Mutating a nanobody against an actinomycete protein

The target is an unannotated protein from Actinomycetes, and the chain used here may be a single domain of it.

Target sequence: MALGIIGSPELLFLDEPTTGFDPEARRSFWELIRTLKSEGTTILLTTHYLDEAQELADRVGVINNGKIIEIATPATLGGRNNAPAKVMWLENGISKELLTSNPTDEVIKLSKQFNGPIPELQVLRPNLEEIYLRMIGELK

The binder is a 115-residue nanobody, starting from this sequence: QVQLVESGGGLVQAGGSLRLSCAASGFDVGYYIMYWYRQAPGKEREWVAAIYALYGPLEYADSVKGRFTISRDNAKNTVYLQMNSLKPEDTAVYYCYVGYGGEYWGQGTQVTVSA

Folding the sequences together gives this model.
Amino acid sequence: MALGIIGSPELLFLDEPTTGFDPEARRSFWELIRTLKSEGTTILLTTHYLDEAQELADRVGVINNGKIIEIATPATLGGRNNAPAKVMWLENGISKELLTSNPTDEVIKLSKQFNGPIPELQVLRPNLEEIYLRMIGELK
Amino acid sequence: QVQLVESGGGLVQAGGSLRLSCAASGFDVGYYIMYWYRQAPGKEREWVAAIYALYGPLEYADSVKGRFTISRDNAKNTVYLQMNSLKPEDTAVYYCYVGYGGEYWGQGTQVTVSA
């Protein structure tokens, strides 16, 4: 448990602070962090929970092989805000997918092939975890 | 201090080839996802290819698969786009892009494919 808040510090270091928390406890802790941020506290937080980084961080630093390889907002990490989207659907029970920077146009093209709803259509933007894994070379 | 500089564009006849280069400074290209985009006049910028960090996959837009190849030379800190079997519809300004702590685009290099 992180206990660095009693004195209203200007700088707080938190090492994996929500490890072992249930979901309610994690969200309560997130609210505390947001409060401390609004009061002007500078917080350095480590986490392997990427949803936590997305919810709390103004900037995310990615470490690989002992080096910081990028510092960005959660929204821009690894070019996330400009990464191609994935369009997925079923075609005769077979999963199909493609990558595009214009998923609206691709869905419109697909709709012309189907007489009715496109089966199991999804348009997915890469989440923070997917981008992180691509940055360190672990995603296939 | 991040900088991306594209080069290698030009005029080429349909069926021809060009190799674009994106020289990078301020970061190591081997640790980032590097992208090629293009923008034809009056159209939105569209994704063309991506080369992922280290040993990650290469990805291509359907319109260029089998014709374009993205590659990287870490010693020169440079990303390449080899464009073969060029078509007039490939005419565009080609941009290199990286999300290194923000959005960084090169200034672009013009590719014009004549019929």

The site on the target includes strand residues around I69 and L99, loop residues from G78 to P84, and a helix carrying R134 and M135 that leads into a loop at L139. Numbering runs sequentially along each chain and follows no antibody scheme. Every structure and binding outcome described here is computed, and none is measured.

The first candidate, Y97→L + G99→L in the binder's CDR3 loop, is predicted to diminish binding. Y97 lies against target G79 and N82 and hydrogen-bonds to target N81 and N82, while G99 grazes the surface nearby. The mutant cannot be placed reliably. Leucine's side chain makes no hydrogen bonds and needs more room than glycine, so either mutation could be responsible.

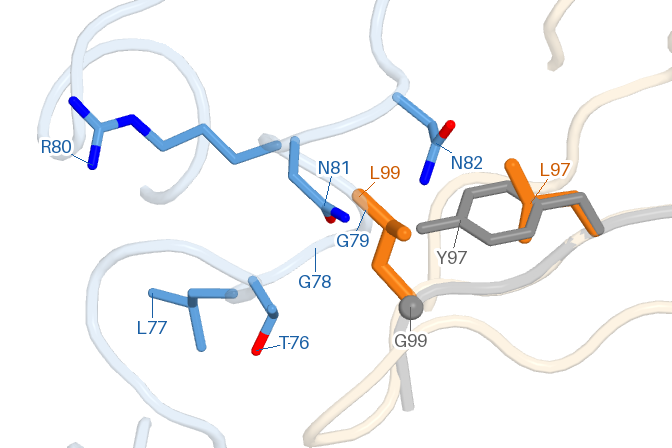
Y97→L + G99→L is overlaid on the earlier pose beside target T76 to N82, with old side chains gray, new ones orange and target residues blue. Only one of the repeated predictions is pictured each time, with dashes for its possible hydrogen bonds; the description keeps to bonds found in a majority of the models.

Y55→R in CDR2 is predicted to boost binding greatly, and becomes the best design so far. Neither the tyrosine nor the positively charged arginine keeps a steady contact with the target, so the contacts do not explain the gain.

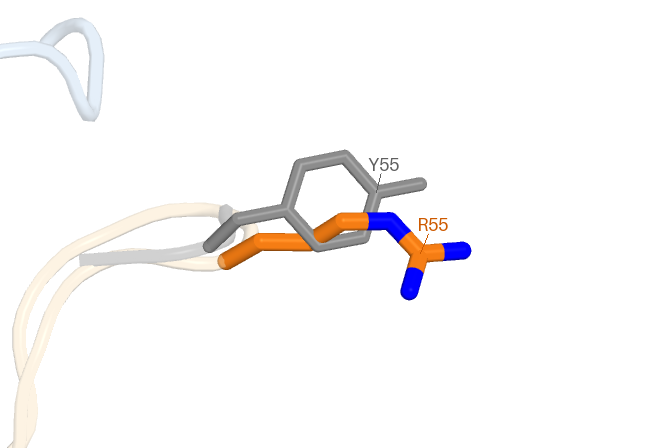
Y55→R is shown, with no target residue near enough to draw.

Y32→N in CDR1 is predicted to be helpful and is carried forward with R55. The tyrosine rests on target I69 and E70 and hydrogen-bonds to the I69 backbone, whereas asparagine only brushes I69. Elsewhere, binder Y52 gains contact with target L139, and binder E103 stops packing against target N81. Perhaps a smaller residue lets the rest of the interface settle more comfortably.

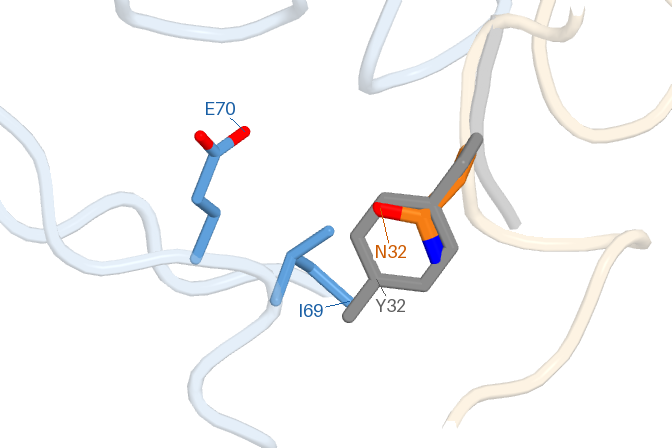
Y32→N appears beside target I69 and E70.

The pair Y31→I + E59→Q is predicted to be harmful. In CDR1, position 31 still touches target I69, and in CDR2, position 59 still touches target L99. Binder A53 loses a backbone hydrogen bond to target R134, while binder Y35 and E103 gain packing against target P84 and N81, respectively. An aromatic ring and a negative charge disappear together, so the cost cannot be assigned to either.

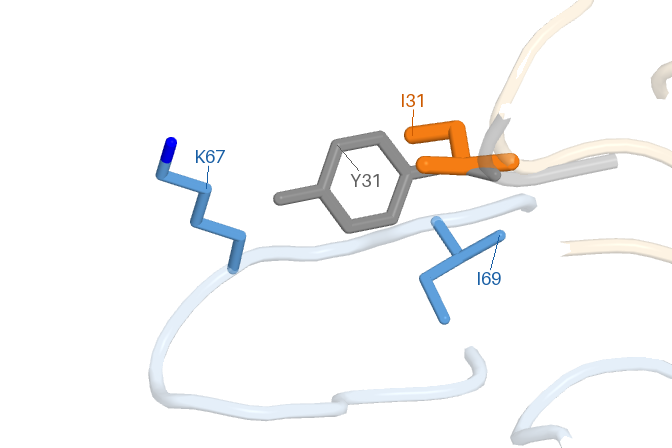
Y31→I is shown with target K67 and I69.

P57→L in CDR2 is predicted to be harmless, but offers no advantage and is not kept. Both nonpolar side chains lie against target L139, which may be why they are interchangeable. A new hydrogen bond from binder R55 to the backbone of target G137 brings no evident benefit.

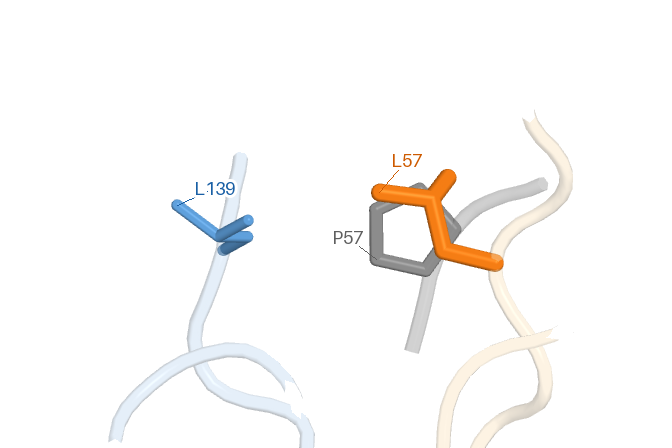
P57→L sits next to target L139.

With Y35→W + A53→L, binding is predicted to diminish sharply. In CDR1, Y35 hydrogen-bonds to the backbone of target G78 and touches target A83. Tryptophan covers target A83 and P84 but lacks that bond. In CDR2, leucine keeps alanine's contact with target M135 but loses the backbone bond to target R134. Binder I33, Y52 and L54 also lose contacts in and just beyond the helix, suggesting that added bulk at one or both positions disturbs the fit.

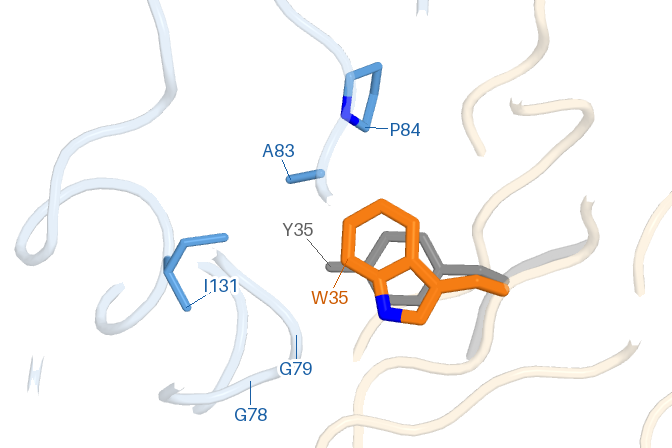
Y35→W is drawn among target G78, G79, A83, P84 and I131.

Y31→F is predicted to diminish binding. Either ring rests on target I69, so the contacts reveal no cause. Phenylalanine lacks only tyrosine's hydroxyl, which suggests that this polar group matters. The earlier candidate with isoleucine here lacks it too.

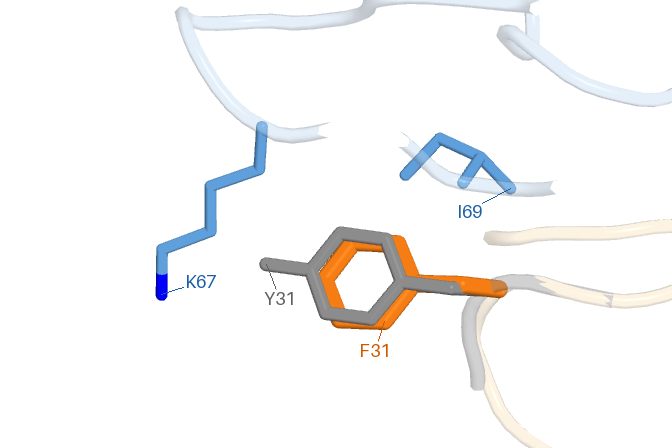
Y31→F appears with target K67 and I69.

For L54→I in CDR2, the prediction is essentially no change, and leucine stays. The two side chains are hydrophobic isomers, and each meets target I136.

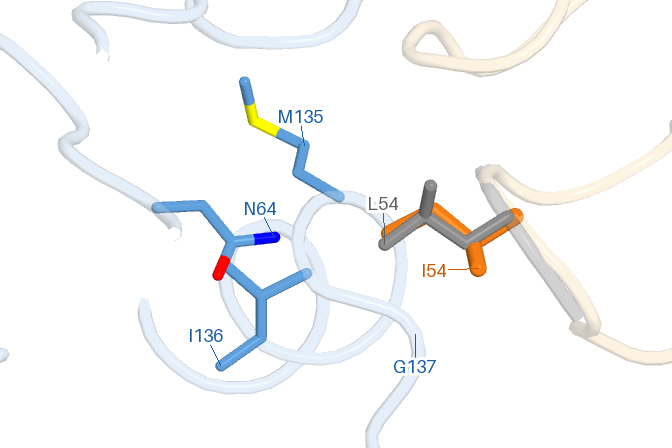
L54→I is shown near target N64, M135, I136 and G137.

Y100→V in CDR3 is predicted to be very harmful. The tyrosine only skims target I69 and E70, and valine skims E70 alone. Such light contacts do not account for so large a loss. One possibility is that tyrosine supports a loop shape that the smaller, branched valine does not.

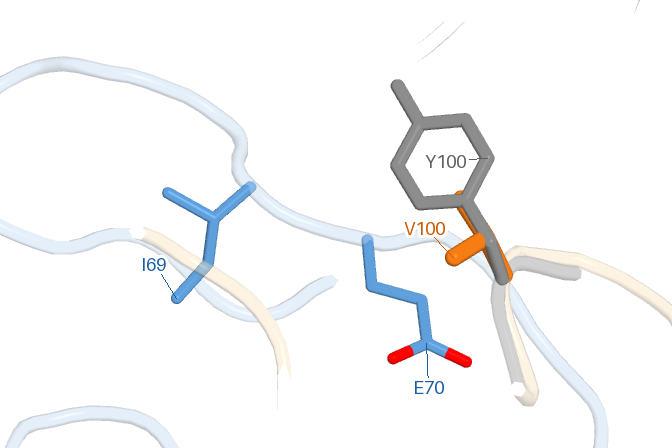
Y100→V lies beside target I69 and E70.

Y52→R in CDR2 is predicted to diminish binding severely. The tyrosine hydrogen-bonds to target R134 and lies against both it and target L139, while the mutant has no dependable modelled position. A likely reason is that a ring well suited to packing on an arginine gives way to a second positive charge.

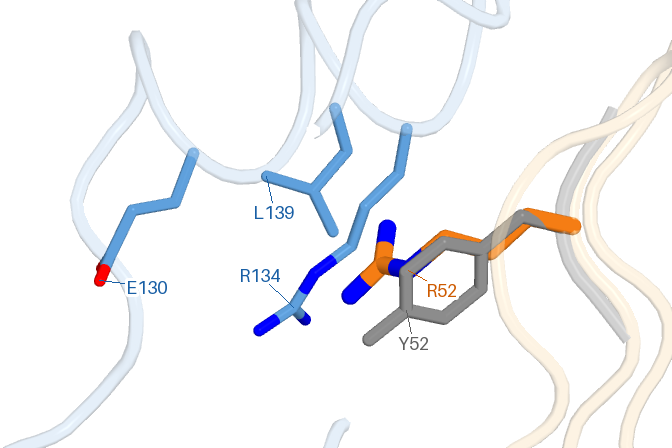
Y52→R is overlaid on the earlier pose near target E130, R134 and L139.

A53→P is predicted to be harmless, though it is not adopted. Proline keeps the contact with target M135, but it has no backbone NH, and the backbone bond to target R134 is gone. Binder I33 trades target R134 for G78 and I131, binder Y35 gains target P84, and binder Y52 loses target L139. The backbone bond therefore seems dispensable, at least when other packing can adjust.

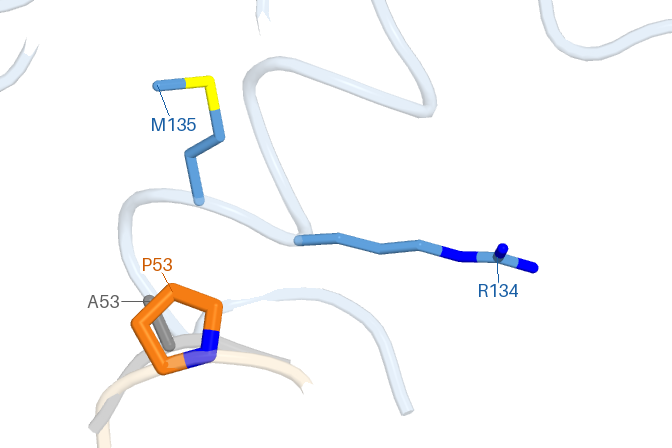
A53→P is drawn with target R134 and M135.

Together, L58→T + E103→D are predicted to boost binding, and both join N32 and R55 in the best design so far. Position 58 in CDR2 has no lasting target contact before or after. In CDR3, aspartate keeps glutamate's hydrogen bonds to target N81 and N82. The shorter acid may hold these amides with less loss of flexibility, but the threonine could equally be acting indirectly.

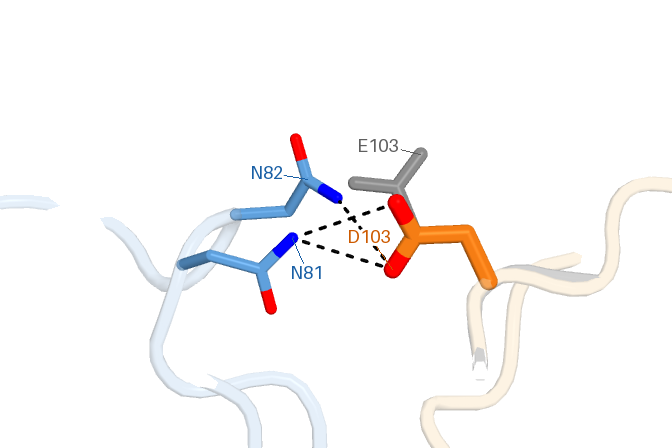
E103→D faces target N81 and N82.

D28→T + M34→I in CDR1 is predicted to leave binding about the same, and is set aside. Neither position engages the target steadily in either form, although neighbouring binder Y35 picks up a contact with target P84.

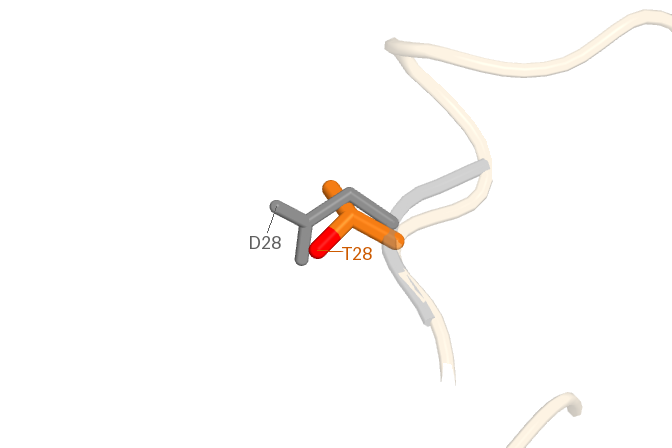
D28→T is shown, with no target residue within drawing range.

On its own, M34→I is predicted to be harmless and is likewise left out. Position 34 still has no steady target contact, and binder Y35 again reaches target P84. That extra contact thus follows from the isoleucine, with no apparent reward.

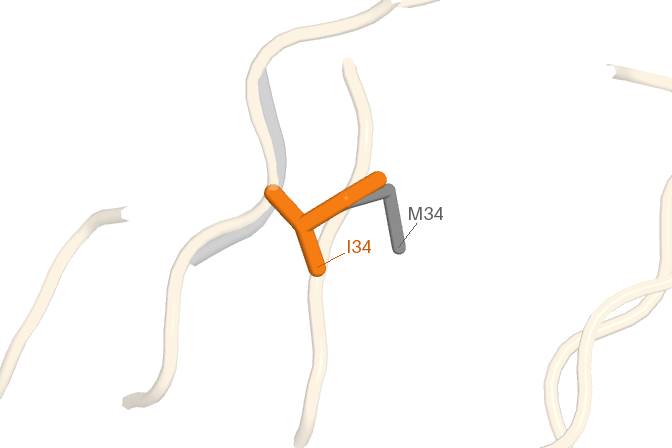
M34→I appears without target residues, as none is close enough.

The candidate N32→S + L54→I is predicted to be neutral, so the best design so far stands. Serine gives up asparagine's faint touch on target I69. At position 54, leucine now rests on target G137, and isoleucine reaches both G137 and I136.

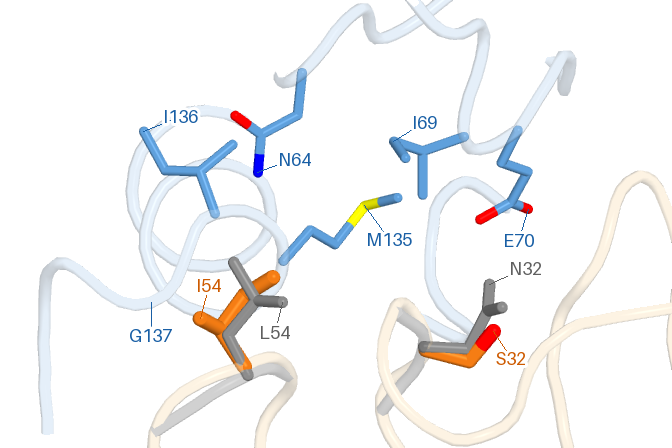
N32→S + L54→I is shown with target residues including I69, E70, I136 and G137.

N32→S alone is also predicted to make little difference, and asparagine stays. Serine has no steady target contact yet does about as well, supporting the idea that the earlier gain here comes from removing the large ring.

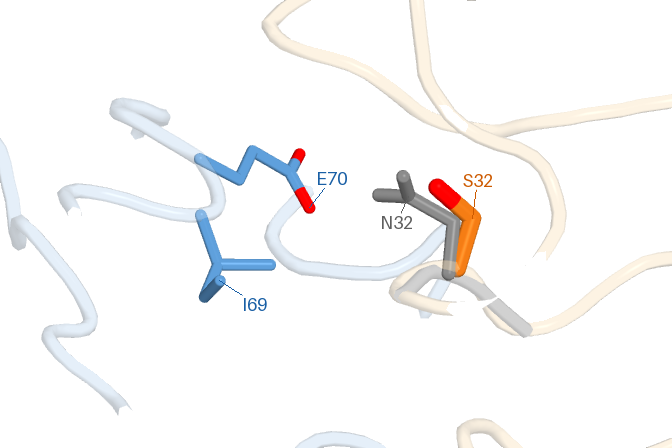
N32→S is drawn near target I69 and E70.

Y35→D + Y97→M is predicted to be highly harmful. Both tyrosines grip the same target loop, Y35 at G78 and A83, and Y97 at G79 and N82, each combining packing with a hydrogen bond. The mutant yields no trustworthy binding arrangement. Aspartate is short and charged, and methionine lacks a hydroxyl, so both are plausible causes.

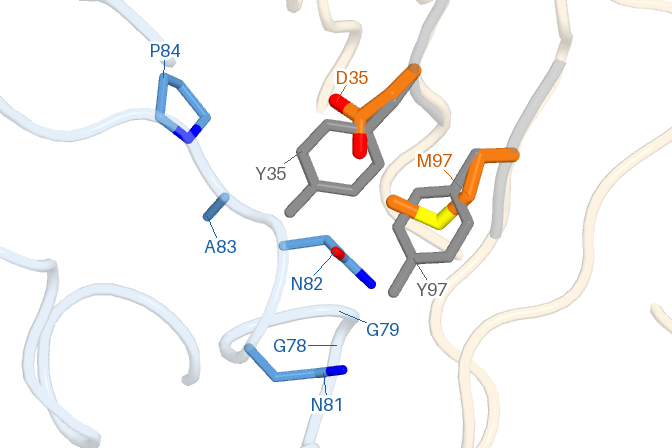
Y35→D + Y97→M is overlaid on the earlier pose beside target G78, G79 and N81 to P84.

Y52→R, now made in the design carrying T58 and D103, is again predicted to diminish binding greatly. Tyrosine's hydrogen bond to target R134 is lost, and the arginine sits against R134, bringing like charges together. It touches target L139 and bonds to its backbone, while binder P57 loses its own contact there. This supports the inference that repulsion outweighs the new contacts.

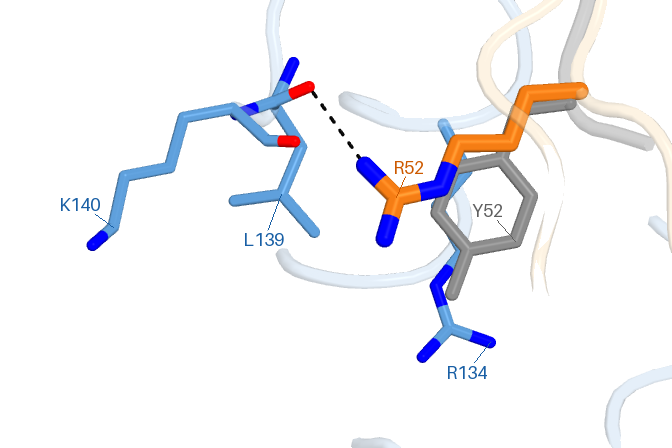
Y52→R is shown with target R134, L139 and K140.

The best design overall carries Y32→N + Y55→R + L58→T + E103→D. It is predicted to bind far better than the starting nanobody, and its interface is modelled with confidence.

Final sequence: QVQLVESGGGLVQAGGSLRLSCAASGFDVGYNIMYWYRQAPGKEREWVAAIYALRGPTEYADSVKGRFTISRDNAKNTVYLQMNSLKPEDTAVYYCYVGYGGDYWGQGTQVTVSA

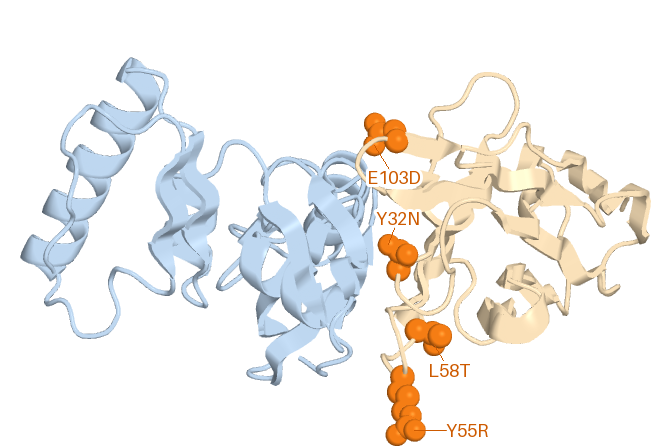
The final complex shows the target in pale blue and the binder in pale orange, with side chains that differ from the start as orange spheres.

Against the target's G78 to P84 loop, the predictions favor side chains that both pack and hydrogen-bond: binder Y35, framework Y37 and Y97, joined by an acid at 103 that bonds to target N81 and N82. At the helix they favor binder Y52 against target R134, with nonpolar I33, A53, L54 and P57 covering the stretch from there to target L139. Binder W47, E59 and D62 meet the target strand at L98 and L99, though no candidate tests them individually. Tyrosine is also preferred at binder position 31, against target K67 and I69, and at 100, despite its light contact.

Elsewhere on the binder, the predictions favor a small polar residue at 32 and arginine over tyrosine at 55, and they tolerate proline at 53, isoleucine at 34 or 54, and leucine at 57. They argue against placing a positive charge opposite target R134, removing the hydroxyl at 31, shrinking 100 to valine, or making combined mutations that strip the tyrosines from 35 or 97.